The target is a cytoplasmic protein from Pseudomonadota.

Target sequence: MNDFDADALKRLVTVTMPFGKHKGTVIADLPGNYLNWFAREGFPPGQIGALLALMHELDHNGLSHLLRPLRGRT

Starting antibody Fv, numbered sequentially along each chain: VH: EVQLVQSGAEVKKPGSSVKVSCKASGGTFRSYYFSWVRQAPGQGLEWMGAIDPEDGTANYAQKFQGRVTITADESTSTAYMELSSLRSEDTAVYYCARTVKSSGAMDYWGQGTLVTVSS VL: NFMLTQPHSVSESPGKTVTISCTRSSGLLLKQYDQWYQQRPGSAPTTVIYENSKRASGVPDRFSGSIDSSSNSASLTISGLKTEDEADYYCQSSIPLLLFAVFGGGTKLTVL

The two are predicted to dock like this:
Amino acid sequence: MNDFDADALKRLVTVTMPFGKHKGTVIADLPGNYLNWFAREGFPPGQIGALLALMHELDHNGLSHLLRPLRGRT
Amino acid sequence: EVQLVQSGAEVKKPGSSVKVSCKASGGTFRSYYFSWVRQAPGQGLEWMGAIDPEDGTANYAQKFQGRVTITADESTSTAYMELSSLRSEDTAVYYCARTVKSSGAMDYWGQGTLVTVSS
Amino acid sequence: NFMLTQPHSVSESPGKTVTISCTRSSGLLLKQYDQWYQQRPGSAPTTVIYENSKRASGVPDRFSGSIDSSSNSASLTISGLKTEDEADYYCQSSIPLLLFAVFGGGTKLTVL
């Protein structure tokens, strides 16, 4: 398994949006149309843009429900 | 020698539930995921879900979310799949497969369990 | 939804080479692995290729697997075809970190 990918998946369920209409919302809880807007206009640079791109990928491919067990981990 | 031995064939009425068992031997049970895959007559393989017996974490295909429950009992080295609210479309052979955690490869398969749903 | 597409059937003569394709509906940022399984009538599937290109134990070296990232595809190639190779072949992609897998629709190989 890739430790980088595992860290990224965990951040999807822990990191909150730092700006915009959904500031303070956990990345994995962002609406699909909001993620689609970033996909059309461009993801921000840096770590937050990478998380948004990954979350968009899961949402767009019907895989977002697979994050559920990670939300319950301590 | 690794073996996965599944429970026997079942005939069920619509609306009922079925629980299929899969006893693993010849390996370290908690070191693998266990996957459930079904195959309707004349159709292809369909992934239903998987469990990590080490911590009981399970994930499911979206199609089965809410109807399927996958569990594992480390003390008996047995995985279980329960499918509820059965319909005729659920008639299939149900396979368990031992799954390598690092790759998701299903390296050993059970013999399959035929579940027939008819009135 | 994330899907795998395979041809419904392929056929080729004994001694020849066949390639079975498996196309992903999208490329993913997450690490994923592709596997290939063989299923003969009335039997459970058996592993042919795992981790993209590794042969399972006991599988002849005339079976090979490959990945083409540019086309989001995987391929199973069988050279020196034998009548015993006649079976259904399934590709499967997995994202192990999510306990997730999906199968292609399967390809019936006929050896004429």

All structures here are computed models, and the binding outcomes are predictions drawn from them rather than measurements.

VL Leu98Ile is predicted to be strongly deleterious relative to the starting design, which serves as the template until a mutant outperforms it. In CDR-L3, Leu98 rests against target Leu9 and Leu66, whereas the mutant cannot be placed reliably on the target. Isoleucine has the same volume and similar hydrophobicity but branches closer to the backbone, so this site probably selects for shape.

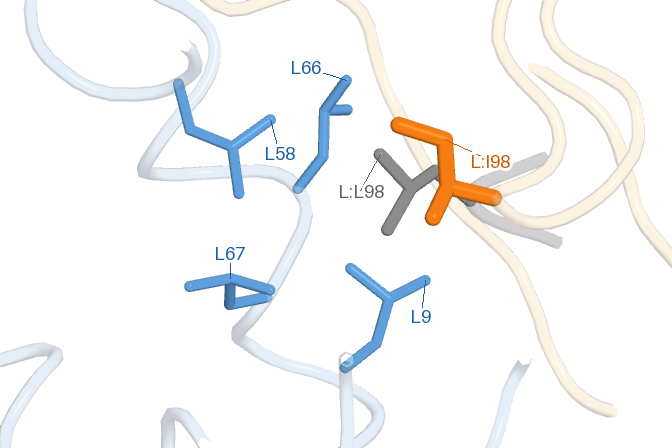
VL Leu98Ile near target Leu9 and Leu66, with the old side chain in gray, the new one in orange and target residues in blue. These views use one predicted model apiece and draw its polar contacts as dashes; only those that persist from model to model count as bonds in the text.

VL Leu28Tyr underperforms by a wide margin in silico. The CDR-L1 leucine lies against target Glu57, and with tyrosine the model finds no dependable binding arrangement. A large, rigid ring may be hard to accommodate here.

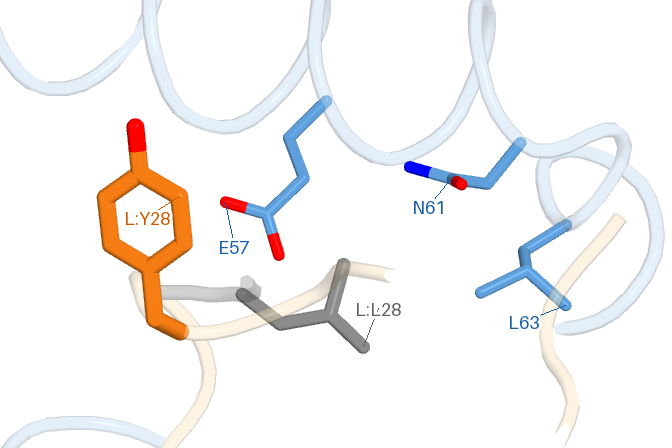
VL Leu28Tyr beside target Glu57, Asn61 and Leu63.

VL Leu30Gln + Phe100Tyr is heavily disfavored by the calculation. In the template, VL Leu30 contacts target Asp5, Leu9 and Leu54 while its backbone hydrogen-bonds to Glu57, and VL Phe100 covers target Leu63 and Leu66. The mutant's placement is uncertain. Both replacements bring polar groups to largely nonpolar surfaces, where shedding water could be costly, but their effects cannot be separated.

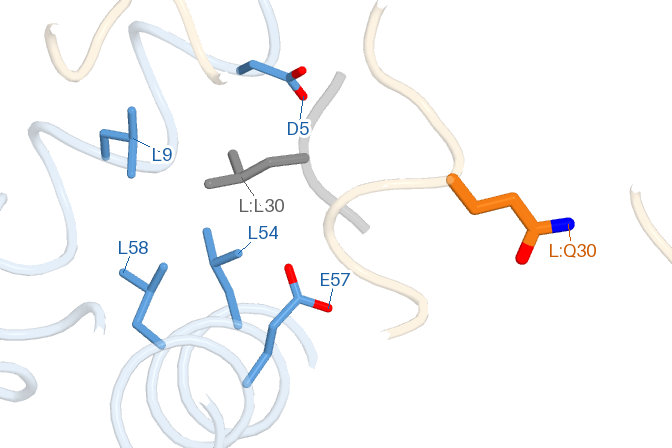
VL Leu30Gln, overlaid on the template's pose, with target Asp5, Leu9, Leu54 and Glu57.

VH Tyr33Glu + VL Ser26Tyr also falls far below the template in silico. VH Tyr33, in CDR-H1, only grazes target Met1, while VL Ser26 hydrogen-bonds to target Asn61. No credible complex emerges for the mutant. Tyrosine may be too long to reproduce serine's bond, although the new VH charge could also be responsible.

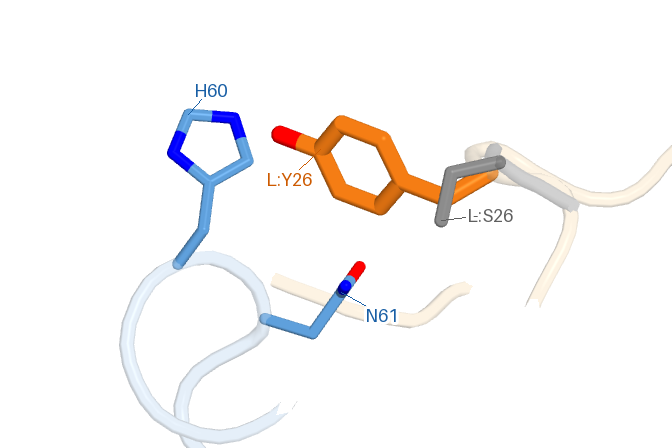
VL Ser26Tyr next to target His60 and Asn61.

VL Leu29His + Leu99Lys is predicted to be beneficial and becomes the template. VL Leu29 contacts target Ala53, Leu54 and Glu57. Histidine gives up the first two, keeps the packing and backbone hydrogen bond with Glu57, and adds a side-chain hydrogen bond to it. VL position 99 has no persistent target contact before or after. Elsewhere, VH Thr57 loses its bond to target Arg73, and VL Phe2 leaves target Leu63. Pairing histidine with an acidic partner plausibly explains the gain, although neither replacement is tested alone.

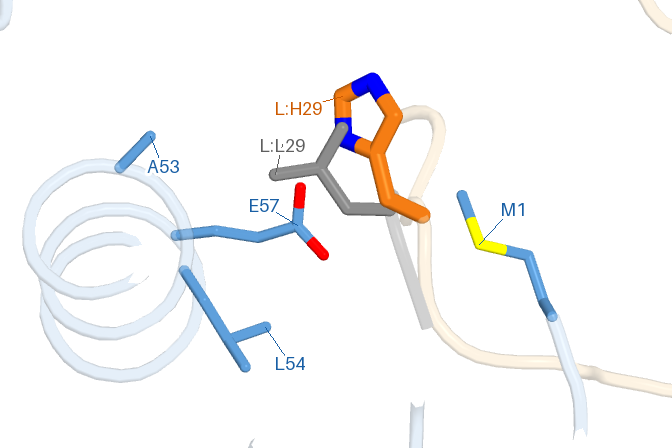
VL Leu29His with target Met1, Ala53, Leu54 and Glu57.

On this new template, VL Leu28Tyr + Leu98Ile is strongly disfavored by the calculation. VL Leu28 now contacts target Glu57 and Asn61, and VL Leu98 still bridges target Leu9 and Leu66. As with each replacement alone, the binding geometry becomes unreliable, suggesting that the shape requirements persist.

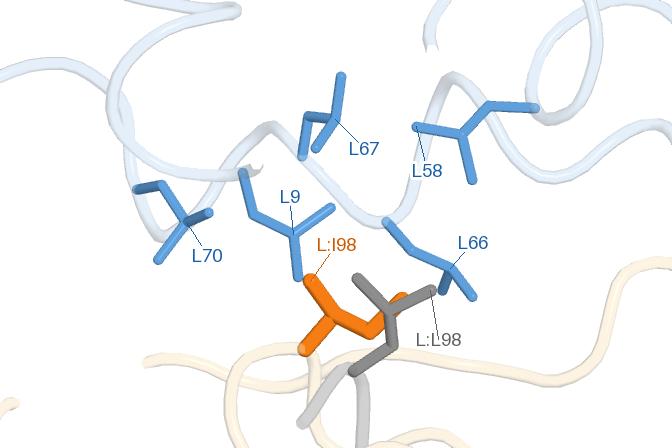
VL Leu98Ile among target Leu9, Leu58, Leu66, Leu67 and Leu70.

VH Thr57His + VL Tyr33Ile is predicted to be neutral and is not retained. In CDR-H2, threonine only brushes target Pro69, whereas histidine lies against Pro69 and Arg73 and hydrogen-bonds to the latter. VL position 33 makes no lasting contact in either form. VL His29 gains contact with target Phe4, but VH Asn59 loses its bond to the backbone of target Leu66, and VL Leu30 leaves target Asp5. The gains and losses may cancel.

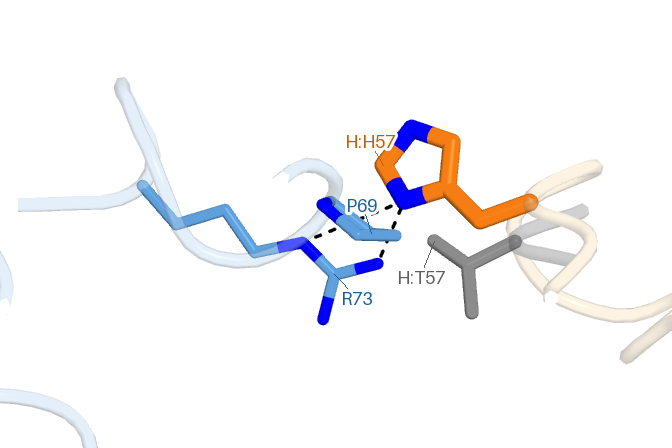
VH Thr57His beside target Pro69 and Arg73.

VL Leu97Ile performs about as well as the template in silico, so leucine stays. Both side chains contact target Asp5, Ala6 and Leu9, and isoleucine also reaches Met1. Meanwhile, packing is lost between VL His29 and target Glu57, and between VL Leu30 and target Leu9. This CDR-L3 position appears more tolerant of altered branching than neighboring VL Leu98.

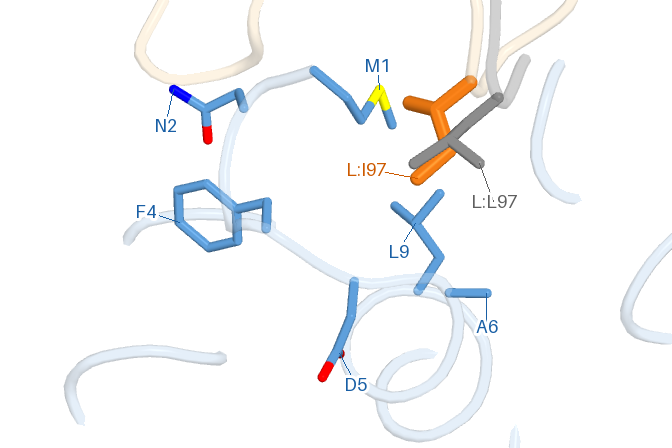
VL Leu97Ile with target Met1, Asp5, Ala6 and Leu9.

VL Gly27Pro is favored by the calculation and is carried forward. Either residue makes only glancing contact with target Glu57, so the effect seems indirect. VL His29 gains packing and a backbone-to-backbone hydrogen bond with target Phe4, and VL Phe2 regains target Leu63, although VL Leu30 loses target Asp5. Proline restricts a backbone that glycine leaves flexible, and may hold CDR-L1 in a shape that suits the target.

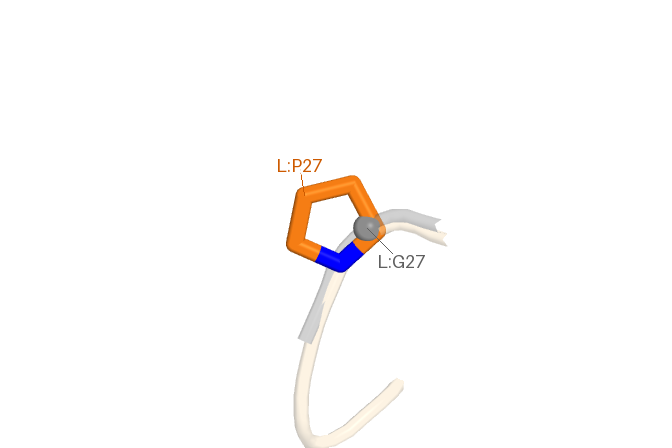
VL Gly27Pro, with no target residue near enough to be shown.

VH Asp55Gly + Asn59Val outperforms the template in silico and takes its place. VH Asp55, which initially forms a salt bridge with target Arg73, has no stable contact by this stage, and neither does glycine. VH Asn59 contacts target Leu66 and Pro69 and hydrogen-bonds to the Leu66 backbone; valine keeps only the Pro69 contact. A nonpolar side chain suits a proline ring, but the contacts do not explain the improvement or show which CDR-H2 replacement supplies it.

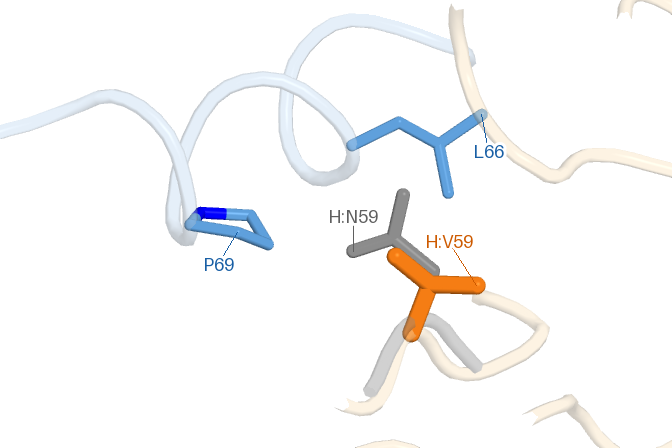
VH Asn59Val near target Leu66 and Pro69.

VH Val59Asn + VL Leu30Asn is predicted to be severely deleterious. In the template, VH Val59 meets target Pro69 and VL Leu30 now lies against target Phe4; the mutant has no well-defined orientation. Because earlier templates accommodate VH Asn59, the likelier cause is the shorter, polar side chain at VL position 30, consistent with the mutant containing glutamine there.

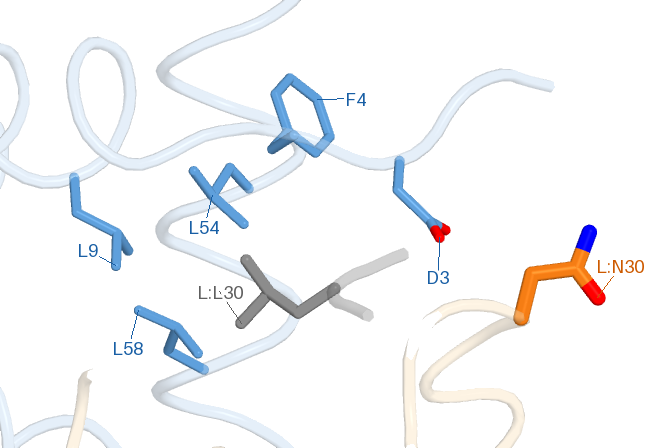
VL Leu30Asn, superimposed on the template's pose, with target Phe4, Leu9 and Leu54.

The calculation strongly disfavors VL Phe100Leu. Leucine still contacts target Leu63 and Leu66, and VL Phe2 gains packing with target Asn61. However, VL Leu28 loses that same partner, and VH Val59 loses target Pro69. The broad phenyl ring may fill this site in a way that helps seat both chains.

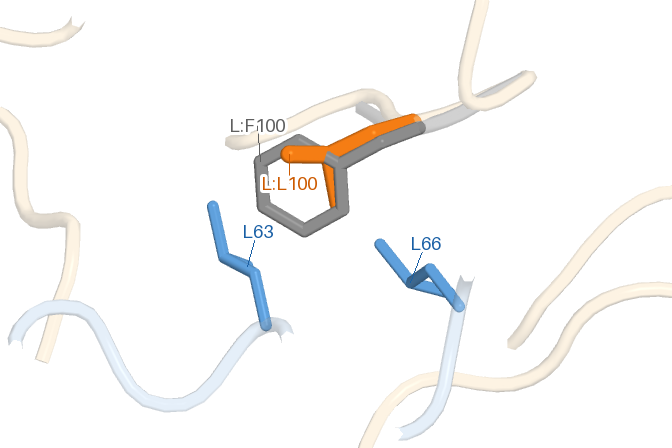
VL Phe100Leu against target Leu63 and Leu66.

VL Leu98Asp greatly underperforms in silico. Leucine's contacts with target Leu9 and Leu66 give way to a complex that cannot be modeled with confidence. Aspartate lacks leucine's shape and would probably bury an unpaired charge among hydrocarbon side chains.

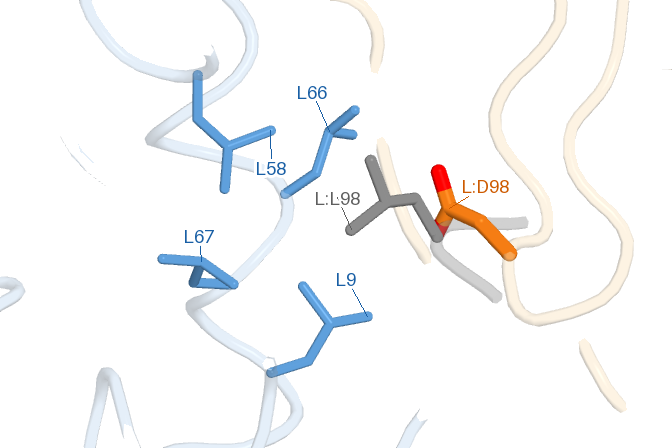
VL Leu98Asp, placed in the template's pose, among target Leu9, Leu58, Leu66 and Leu67.

VL Lys31Asn + Ile95Val is predicted to be deleterious, though less severely. At VL position 31, a marginal contact with target Asp3 becomes a hydrogen bond from the binder's backbone, while shortening VL Ile95 removes a faint contact with target Leu63. VL Phe2 again gains packing with target Asn61 as VL Leu28 loses it, and VH Val59 leaves target Pro69. The added bond apparently does not offset the losses.

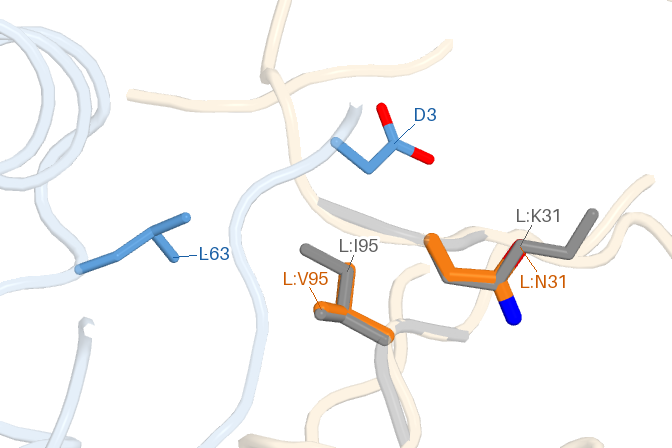
VL Lys31Asn + Ile95Val with target Asp3 and Leu63.

VL Leu98Gly is sharply disfavored by the calculation. Removing the side chain that spans target Leu9 and Leu66 leaves no trustworthy binding mode. Together with the isoleucine and aspartate mutants, this suggests that the site needs nonpolar bulk of a particular shape.

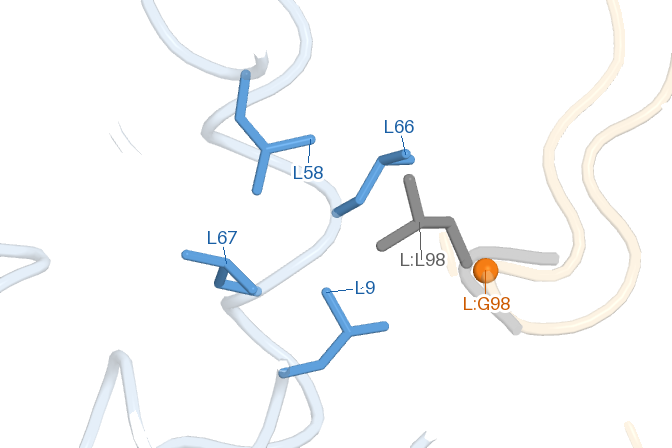
VL Leu98Gly near target Leu9, Leu58, Leu66 and Leu67.

VL Leu28Phe + His29Leu performs far worse than the template in silico. Phenylalanine keeps target Glu57 and Asn61 as partners and adds Leu58 and Leu63. Leucine at VL position 29 gains target Ala53 but loses Met1, the backbone bond with Phe4 and the side-chain bond to Glu57. VH Val59 also leaves target Pro69. The lost hydrogen bonds may outweigh the extra packing, or the ring may itself fit poorly, as suspected for VL Leu28Tyr.

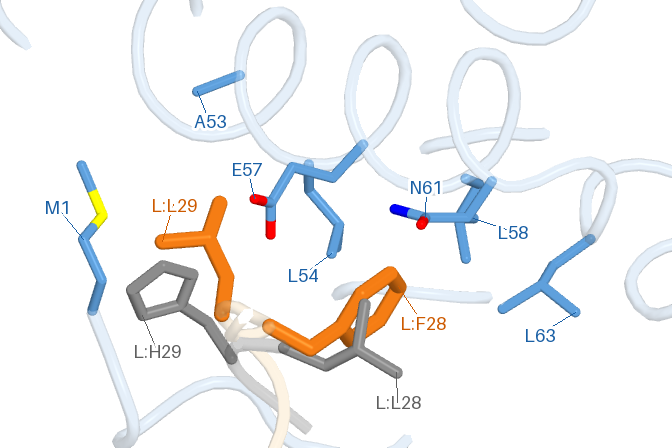
VL Leu28Phe + His29Leu with target Ala53, Glu57, Leu58, Asn61 and Leu63.

VL His29Tyr + Leu30Lys is predicted to be highly deleterious. Tyrosine contacts target Leu9 and hydrogen-bonds to the Asp5 backbone, abandoning histidine's partners Met1, Phe4 and Glu57. Lysine exchanges packing against target Phe4 for a salt bridge with Asp3. Neighboring contacts shift, and VL Phe2 loses its backbone bond with target Asn61. The new polar pairings seem a poor substitute for the template's CDR-L1 arrangement.

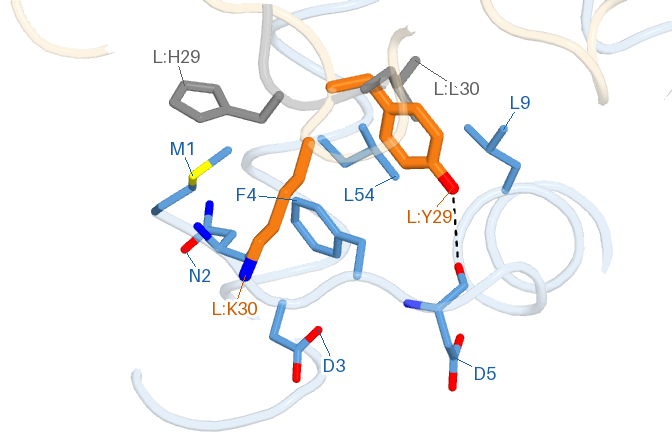
VL His29Tyr + Leu30Lys with target Asp3, Phe4, Asp5 and Leu9.

The best design carries VH Asp55Gly + Asn59Val and VL Gly27Pro + Leu29His + Leu99Lys. It far outperforms the starting design in silico, and its interface is modeled with confidence.

Final sequence: VH: EVQLVQSGAEVKKPGSSVKVSCKASGGTFRSYYFSWVRQAPGQGLEWMGAIDPEGGTAVYAQKFQGRVTITADESTSTAYMELSSLRSEDTAVYYCARTVKSSGAMDYWGQGTLVTVSS VL: NFMLTQPHSVSESPGKTVTISCTRSSPLHLKQYDQWYQQRPGSAPTTVIYENSKRASGVPDRFSGSIDSSSNSASLTISGLKTEDEADYYCQSSIPLLKFAVFGGGTKLTVL

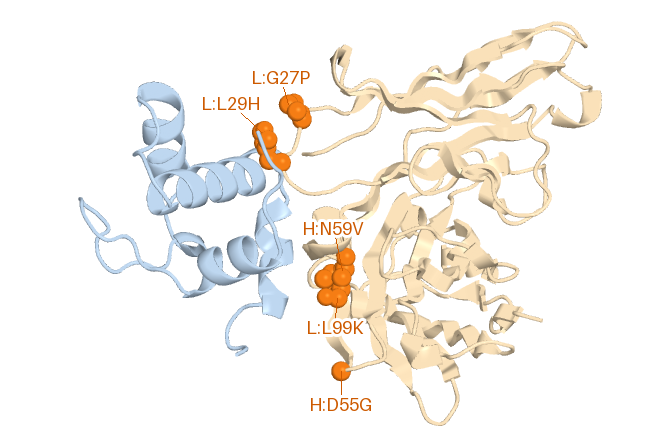
The final complex, with the target in pale blue, the binder in pale orange and side chains that differ from the start as orange spheres.

Against this target, the predictions favor closely fitted nonpolar side chains in CDR-L3: leucine at VL position 98 for target Leu9 and Leu66, and phenylalanine at VL position 100 for target Leu63 and Leu66. VL position 97 accepts leucine or isoleucine. In CDR-L1, they favor proline at 27, leucines at 28 and 30, and histidine at 29, which hydrogen-bonds to target Glu57 and the Phe4 backbone.

Around this core, VL Ser26 and the VL Phe2 backbone hydrogen-bond to target Asn61, the backbones of VH Tyr60 and Gln62 engage target His65, and VH Thr57 and Val59 rest against target Pro69. The calculations argue against aromatic rings at VL position 28, any of the tested departures from VL Leu98, and shrinking VL Phe100 to leucine. Polar or charged residues at VL position 30 also look unfavorable, though that evidence comes only from double mutants.